# Reading a Nanobody Interface, Swap by Swap

The target is a BD-FAE-like domain-containing protein from Lactobacillus.

Target sequence: MLTAKVSGVVDFYGSVSVMREDSNPTTINHLQADSPEGMEMGHVDLRENSDLRRKLSVECNISKDTDIPPVLIIHGTKDRTVNTIGSTDLYLKLKECGKEASYILIKGADHDGGEFTSPAVLKELDAFIKHVLA

Starting nanobody, numbered sequentially from its first residue: EVQLVESGGGLVQPGGSLRLSCAASGFTFRDYNMAWFRQAPGKEREFVAESFSRIIEKYGASVVGRFTMSRDDSKNTVYLQMNSLRAEDTAVYYCAARRKGGGARAPFYWGQGTLVTVSS

Predicted structure:
Amino acid sequence: MLTAKVSGVVDFYGSVSVMREDSNPTTINHLQADSPEGMEMGHVDLRENSDLRRKLSVECNISKDTDIPPVLIIHGTKDRTVNTIGSTDLYLKLKECGKEASYILIKGADHDGGEFTSPAVLKELDAFIKHVLA
Amino acid sequence: EVQLVESGGGLVQPGGSLRLSCAASGFTFRDYNMAWFRQAPGKEREFVAESFSRIIEKYGASVVGRFTMSRDDSKNTVYLQMNSLRAEDTAVYYCAARRKGGGARAPFYWGQGTLVTVSS
Repeated sequence: MLTAKVSGVVDFYGSVSVMREDSNPTTINHLQADSPEGMEMGHVDLRENSDLRRKLSVECNISKDTDIPPVLIIHGTKDRTVNTIGSTDLYLKLKECGKEASYILIKGADHDGGEFTSPAVLKELDAFIKHVLA
Repeated sequence: EVQLVESGGGLVQPGGSLRLSCAASGFTFRDYNMAWFRQAPGKEREFVAESFSRIIEKYGASVVGRFTMSRDDSKNTVYLQMNSLRAEDTAVYYCAARRKGGGARAPFYWGQGTLVTVSS
């Protein structure tokens, strides 16, 4: 039997959760059937399907028994495309479940900007990579 | 001589806010990562926040979303804004500094601490 294992995960401003989209407006609707997330689930309105909404949200699918390598989460505090709260919720769940996780916030950064490849961020990324490959 | 002097601790009610300051001297401030730790009675020192630059920060899980760190390189000072305080935030809060580029093994310099008590 073949398995694929990774030594670490780096998450740049990922759309990892749709559980809190109702309370934090974004420039893209993430719940409607023709949204990227709705189309991914088969053209489903996630506001009307709580079971699929939870299955799509990474933090809802983590337990203490889940085999998860170290995770580095990087997100901007002013991301108007993908809510930062989703990354916060993922980080909190990972730590609650005893997993190794780090969470870097970049003040004032929106989605997918040059701040994410700045020297300071690259230094932290390098440190994380060295850590997980040691 | 490296000195880190915390201020702003005190008694505050649950749900309240408090702002801590740490004045640093004796080193080139911009060459150091600045951090906050805390220690509640009978517990080990717990990571709270670390500032790598004016805009790059890490937070401990117990405080993320509630606490905000900032640094002012022109004043050699770091701040910790603590909102939505809870009883479990009661602790002595320590300012700490370590040289950038030293990796995970770089030692921290420590302040003397400032007591924060969250109680009704």

Every structure and every verdict on binding here is computed by structure prediction; none has been measured.

## CDR2 alongside the target's strand

Problem: Y59 sits near the end of the binder's CDR2 loop. Its backbone hydrogen-bonds to the target's helix residue Y91, and its ring packs against L105 on a target strand. What happens with Y59M?

Solution: Computed binding goes up, and Y59M is carried forward as the current lead. M59 keeps the backbone bond to Y91 and adds a backbone-to-backbone bond with the target's Y103, while the packing on L105 is no longer seen. An aromatic ring is apparently not needed here; the slimmer, more flexible methionine may let the two backbones pair more easily.

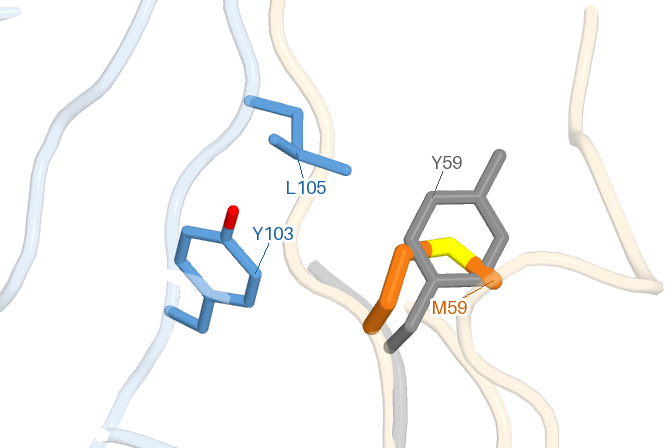
Close-up of Y59M, with the old side chain in gray, the new one in orange, and the target's Y103 and L105 in blue. The close-ups each come from a single predicted structure, whose polar contacts are dashed; the text counts only contacts that most of the models share.

Problem: I55, in the middle of CDR2, lays its side chain on the target's I106 and pairs backbone to backbone with K107 on the same strand. Does I55V, which trims the side chain slightly, change anything?

Solution: Hardly: computed binding stays about level, so the current lead keeps I55. V55 holds the backbone bond to K107 but loses the steady packing on I106. One reading is that the backbone pairing matters more at this position than the side chain does.

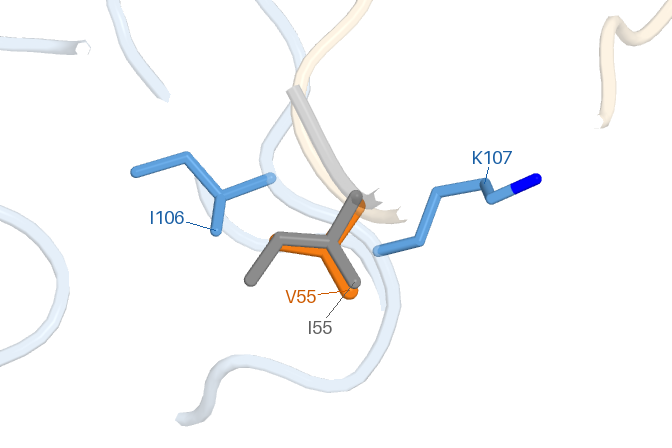
Close-up of I55V, with the target's I106 and K107.

## CDR1 and the heart of CDR2

Problem: This round makes two swaps at once, N33D in CDR1 and K58L in CDR2. In the current lead, N33 has no steady contact with the target, while K58 packs on the target's I104. Can the pair be exchanged together?

Solution: This time computed binding goes down, and the pair is dropped. The model finds no dependable placement for the variant, so there are no new contacts to read. Both swaps make the binder more negative, one by adding a negative charge and the other by removing a positive one. That may be unhelpful near the target's acidic E124, but the round cannot say which swap does the harm.

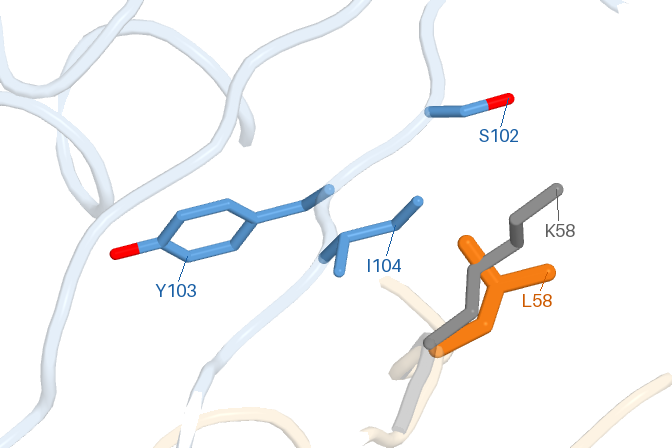
Close-up of K58L, with the target's S102, Y103 and I104.

Problem: E57 is the binder's acidic residue in CDR2. Its backbone pairs with that of the target's L105, and its side chain rests against the basic K107. What does E57S do?

Solution: Computed binding drops a long way, and E57 stays in the current lead. The variant has no trustworthy pose, so its contacts are unknown. Since this is a single swap, the loss belongs to position 57. Serine is shorter and uncharged, so it probably cannot replace glutamate's attraction to the positive K107.

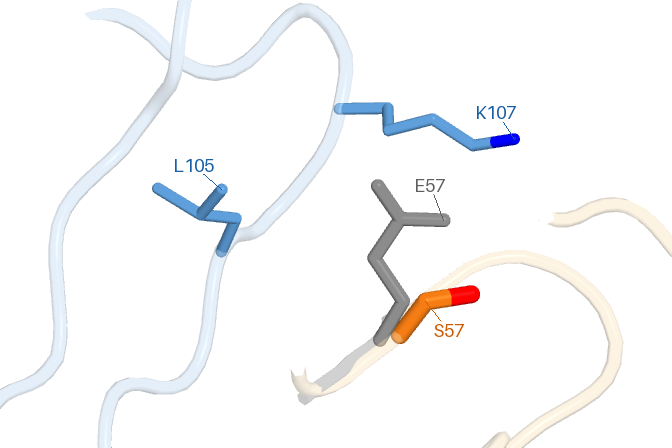
Close-up of E57S, the variant laid onto the earlier design's pose, with the target's L105 and K107.

Problem: Two CDR2 neighbors change together, I56W and K58F. I56 packs on the target's I106 and V121, a greasy spot between strand and helix, and K58 packs on I104. Would two large aromatic side chains fill this area better?

Solution: The prediction says no, and by a wide margin: computed binding goes far down, and the current lead is unchanged. Again the model offers no reliable pose. Tryptophan is much bulkier than isoleucine, and phenylalanine lacks lysine's positive charge, so either could be at fault; the round doesn't separate them.

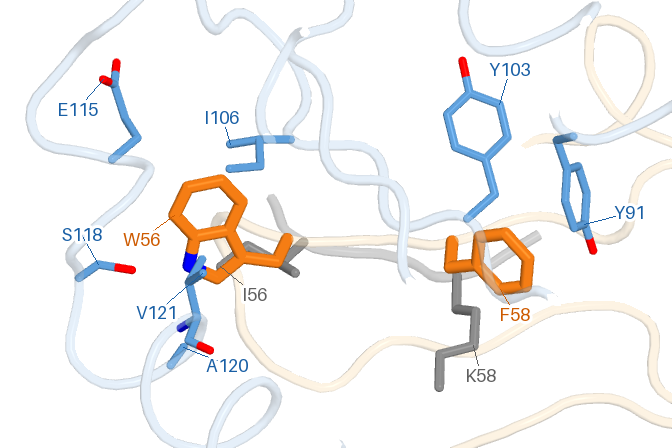
Close-up of I56W and K58F, the variant laid onto the earlier design's pose, with the target's Y91, Y103, I106, E115, S118, A120 and V121.

## CDR3 at the edge

Problem: G101 lies in CDR3, where it only grazes the target's K123. Can G101V turn that light touch into something firmer?

Solution: It makes no real difference. Computed binding is about the same, and the current lead keeps G101. V101 has no lasting contact with the target at all. With so little touching at the outset, there was probably little to lose.

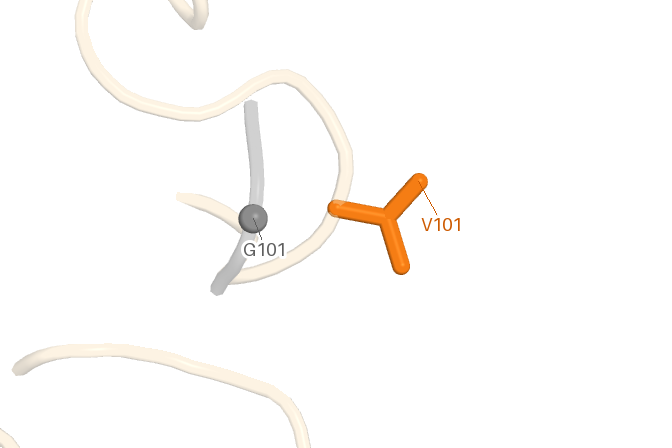
Close-up of G101V, the old binder laid onto the new pose, with no target residue close enough to be drawn.

## CDR2 between strand and helix

Problem: K58 returns, this time with its charge preserved: K58R. The lysine packs on the target's I104. Does it matter which positive side chain sits here?

Solution: It seems to, for computed binding goes up and R58 enters the current lead. R58 still packs on I104, and the binder's F52 now reaches I104 as well. Arginine keeps the positive charge and offers a larger side chain for contact, which may explain the gain.

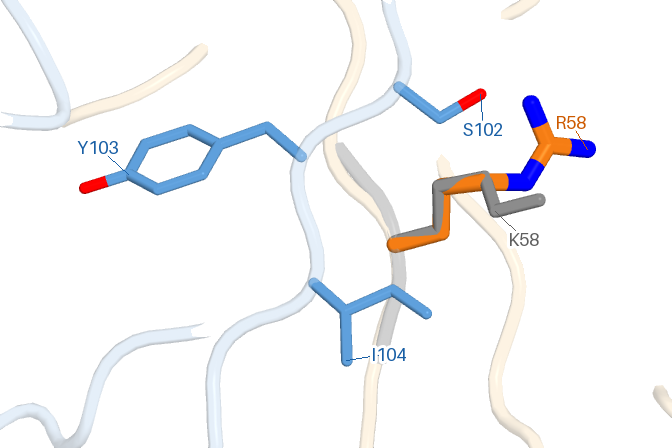
Close-up of K58R, with the target's S102, Y103 and I104.

Problem: Two hydrophobic residues of CDR2 are exchanged for other hydrophobic ones, F52M and I56L. F52 packs on the target's I104 and E124; I56 packs on I106 and V121. Does reshaping the greasy surface help?

Solution: Up again goes computed binding, and both swaps join the current lead. M52 keeps its partners, I104 and E124. L56 holds I106 and V121 and also meets I104 and A120. Nearby, the binder's R58 now forms a salt bridge with the target's E124. Leucine is the same size as isoleucine but branches differently, which may suit this patch better. The two swaps came together, so their shares of the gain are unknown.

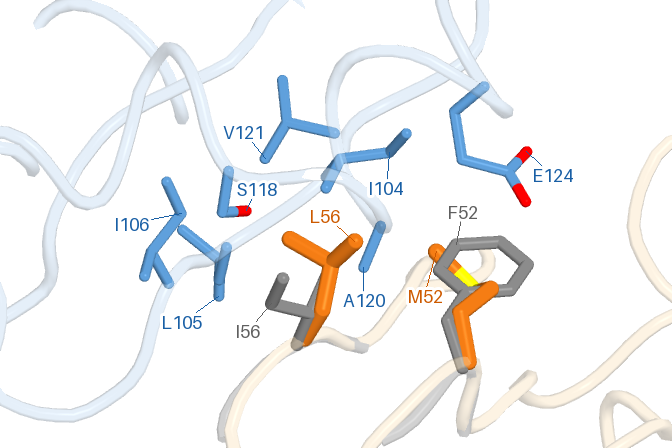
Close-up of I56L and F52M, with the target's I104, L105, I106, S118, A120, V121 and E124.

Problem: M59Y puts back the tyrosine the nanobody started with. M59 has backbone bonds to the target's Y91 and Y103. Now that the residues around it have changed, does tyrosine fit better?

Solution: Computed binding goes down, so M59 remains in the current lead. Y59 keeps the bond to Y91 and packs on L105 once more, but the pairing with Y103 disappears. Elsewhere, the binder's I55 gains packing on K107, and E57 now meets K107 through a salt bridge. These gains do not explain the drop. The lost backbone pairing might, and it matches what the first round showed in reverse.

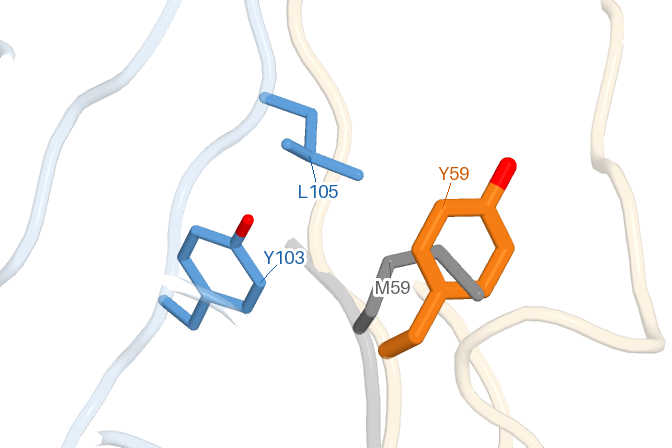
Close-up of M59Y, with the target's Y103 and L105.

Problem: S53P and L56D are made together in CDR2. S53 only brushes the target's A120, whereas L56 is surrounded by I104, I106, A120 and V121. What follows from a rigid residue at one position and a charged one at the other?

Solution: A large fall in computed binding, and neither swap is kept. The model cannot place this variant with confidence. Aspartate brings a negative charge to a greasy patch, a likely cause of trouble, though proline's stiffening of the loop may contribute too.

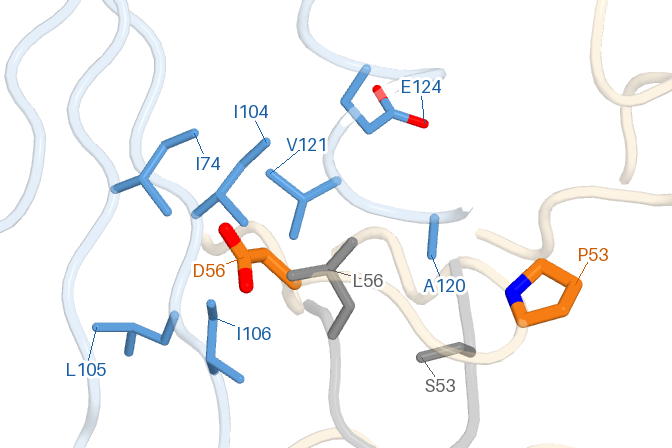
Close-up of L56D and S53P, the variant laid onto the earlier design's pose, with the target's I74, I104, L105, I106, A120, V121 and E124.

## CDR1 facing the helix, and the tip of CDR2

Problem: N33 in CDR1 now hydrogen-bonds to the target's E124, and R54 in CDR2 lightly touches K107. How does the binder fare with N33E and R54Y?

Solution: Much worse: computed binding goes far down, and the current lead stands. E33 lies close to E124, negative beside negative, while Y54 touches K107 as lightly as R54 did. Repulsion between the two acids is the likeliest reason, although R54Y was not tested alone.

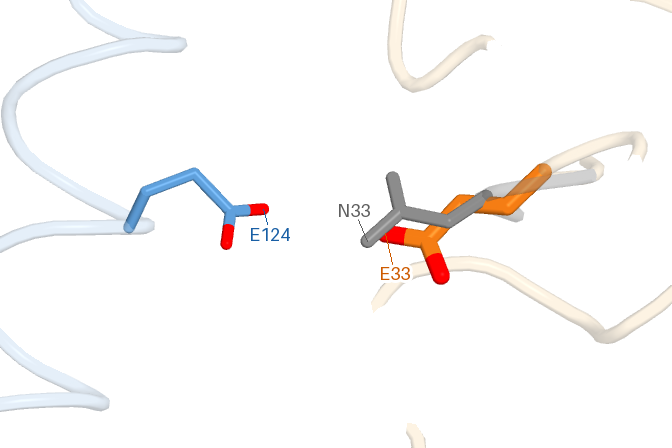
Close-up of N33E, with the target's E124.

Problem: I55 is tested again, with a far bolder change than valine: I55D. The isoleucine packs on the target's I106 and pairs through its backbone with K107. Can a charged side chain stand in?

Solution: Computed binding holds about steady, so the swap is not adopted. D55 loses the packing on I106 and keeps the backbone bond to K107, just as V55 did. The surviving backbone bond may be why both changes are tolerated.

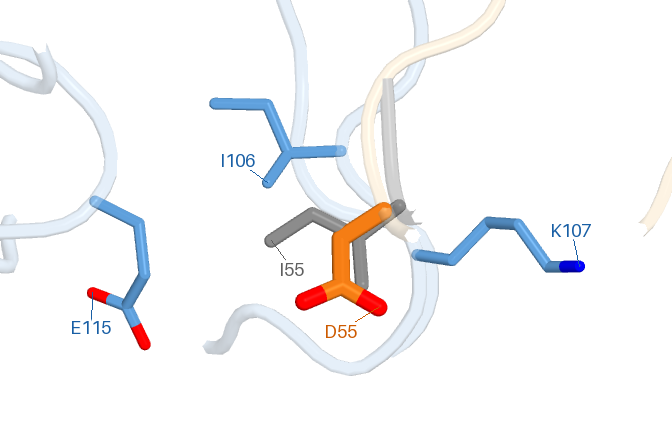
Close-up of I55D, with the target's I106, K107 and E115.

Problem: S53I and R58M both put a hydrophobic side chain in place of a polar one. S53 barely meets the target's A120; R58 packs on S102 and I104 and forms a salt bridge with E124. Is greasier better here?

Solution: Far from it: computed binding falls steeply, and the current lead is kept. No firm pose emerges for the variant. Methionine has no charge, so it cannot keep the salt bridge to E124, a plausible reason for the loss. What S53I contributes is unknown.

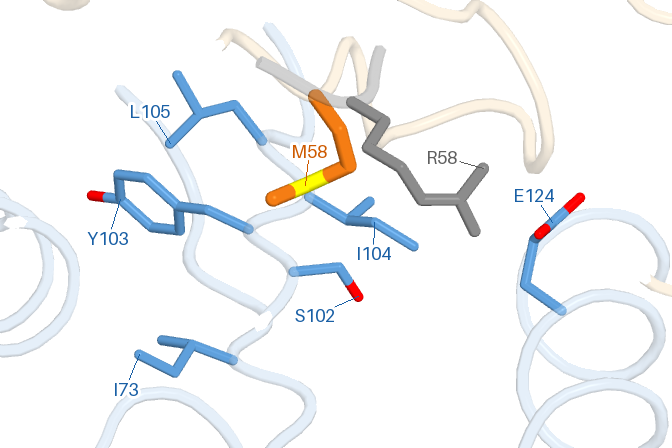
Close-up of R58M, the variant laid onto the earlier design's pose, with the target's I73, S102, Y103, I104, L105 and E124.

Problem: S53N and L56V are gentler changes at two positions seen before. S53 grazes the target's A120, and L56 packs on I104, I106, A120 and V121. Does the shorter valine cost anything?

Solution: Not noticeably, as computed binding is about unchanged, and the current lead stays as it is. N53 touches A120 as lightly as serine did. V56 keeps I106 and V121 but gives up I104 and A120. Valine is still hydrophobic, which may be enough to hold the core of the patch.

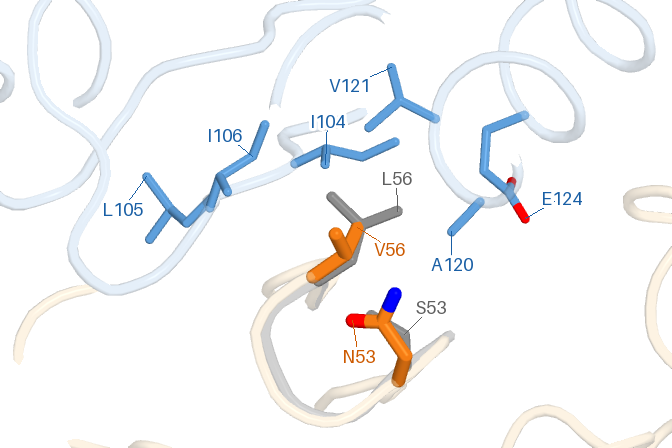
Close-up of L56V and S53N, with the target's I104, L105, I106, A120, V121 and E124.

## The tips of CDR2 and CDR3

Problem: R54H and G103Q alter two residues at the rim. R54 brushes the target's K107, and G103, in CDR3, brushes A127. Do these light contacts matter?

Solution: Little, it appears: computed binding is level, and neither swap is taken up. H54 still only skims K107, and Q103 has no steady contact. Both positions sit at the margin, so small changes there probably have little to act on.

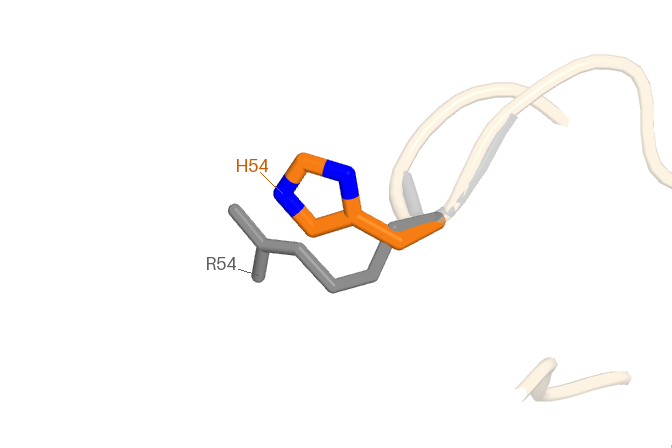
Close-up of R54H, with no target residue close enough to be drawn.

## The finished interface

The overall best is the lead set by F52M and I56L, which also carries Y59M and K58R. Its computed binding is far above that of the starting nanobody, though its predicted interface is only moderately confident.

Final nanobody: EVQLVESGGGLVQPGGSLRLSCAASGFTFRDYNMAWFRQAPGKEREFVAESMSRILERMGASVVGRFTMSRDDSKNTVYLQMNSLRAEDTAVYYCAARRKGGGARAPFYWGQGTLVTVSS

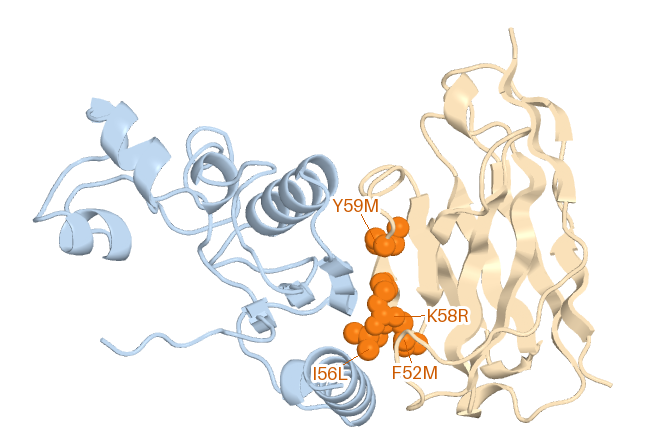
The whole final complex, with the target in pale blue, the binder in pale orange, and the side chains that differ from the start as orange spheres.

## What this target wants from a binder

The predictions favor a CDR2 that lies along the target's 103–107 strand and reaches the nearby helix residues A120, V121 and E124.

Position 56 wants a medium-sized hydrophobic side chain. Leucine is in the final design and valine holds level, while tryptophan and aspartate appear only in pairs that fall far. Position 58 wants a positive charge, with arginine favored over lysine; leucine, phenylalanine and methionine all sit in losing pairs. Position 57 wants glutamate beside K107, and serine alone is enough to undo the prediction. At 59, methionine beats tyrosine in both settings tried.

Position 55 seems to work mainly through its backbone, so its side chain is freer. Position 52 packs well as methionine, but its own effect was never isolated. At 33, avoid acids near E124: both acidic swaps belong to losing pairs, and asparagine is the safer choice. At 53, asparagine is tolerated, while proline and isoleucine are doubtful because each came with a risky partner. The lightly touching positions 54, 101 and 103 offer little leverage, at least for the mild swaps tried. Framework residues A61, V64 and M69 also contact the target but were never varied, so the predictions give no reason to disturb them.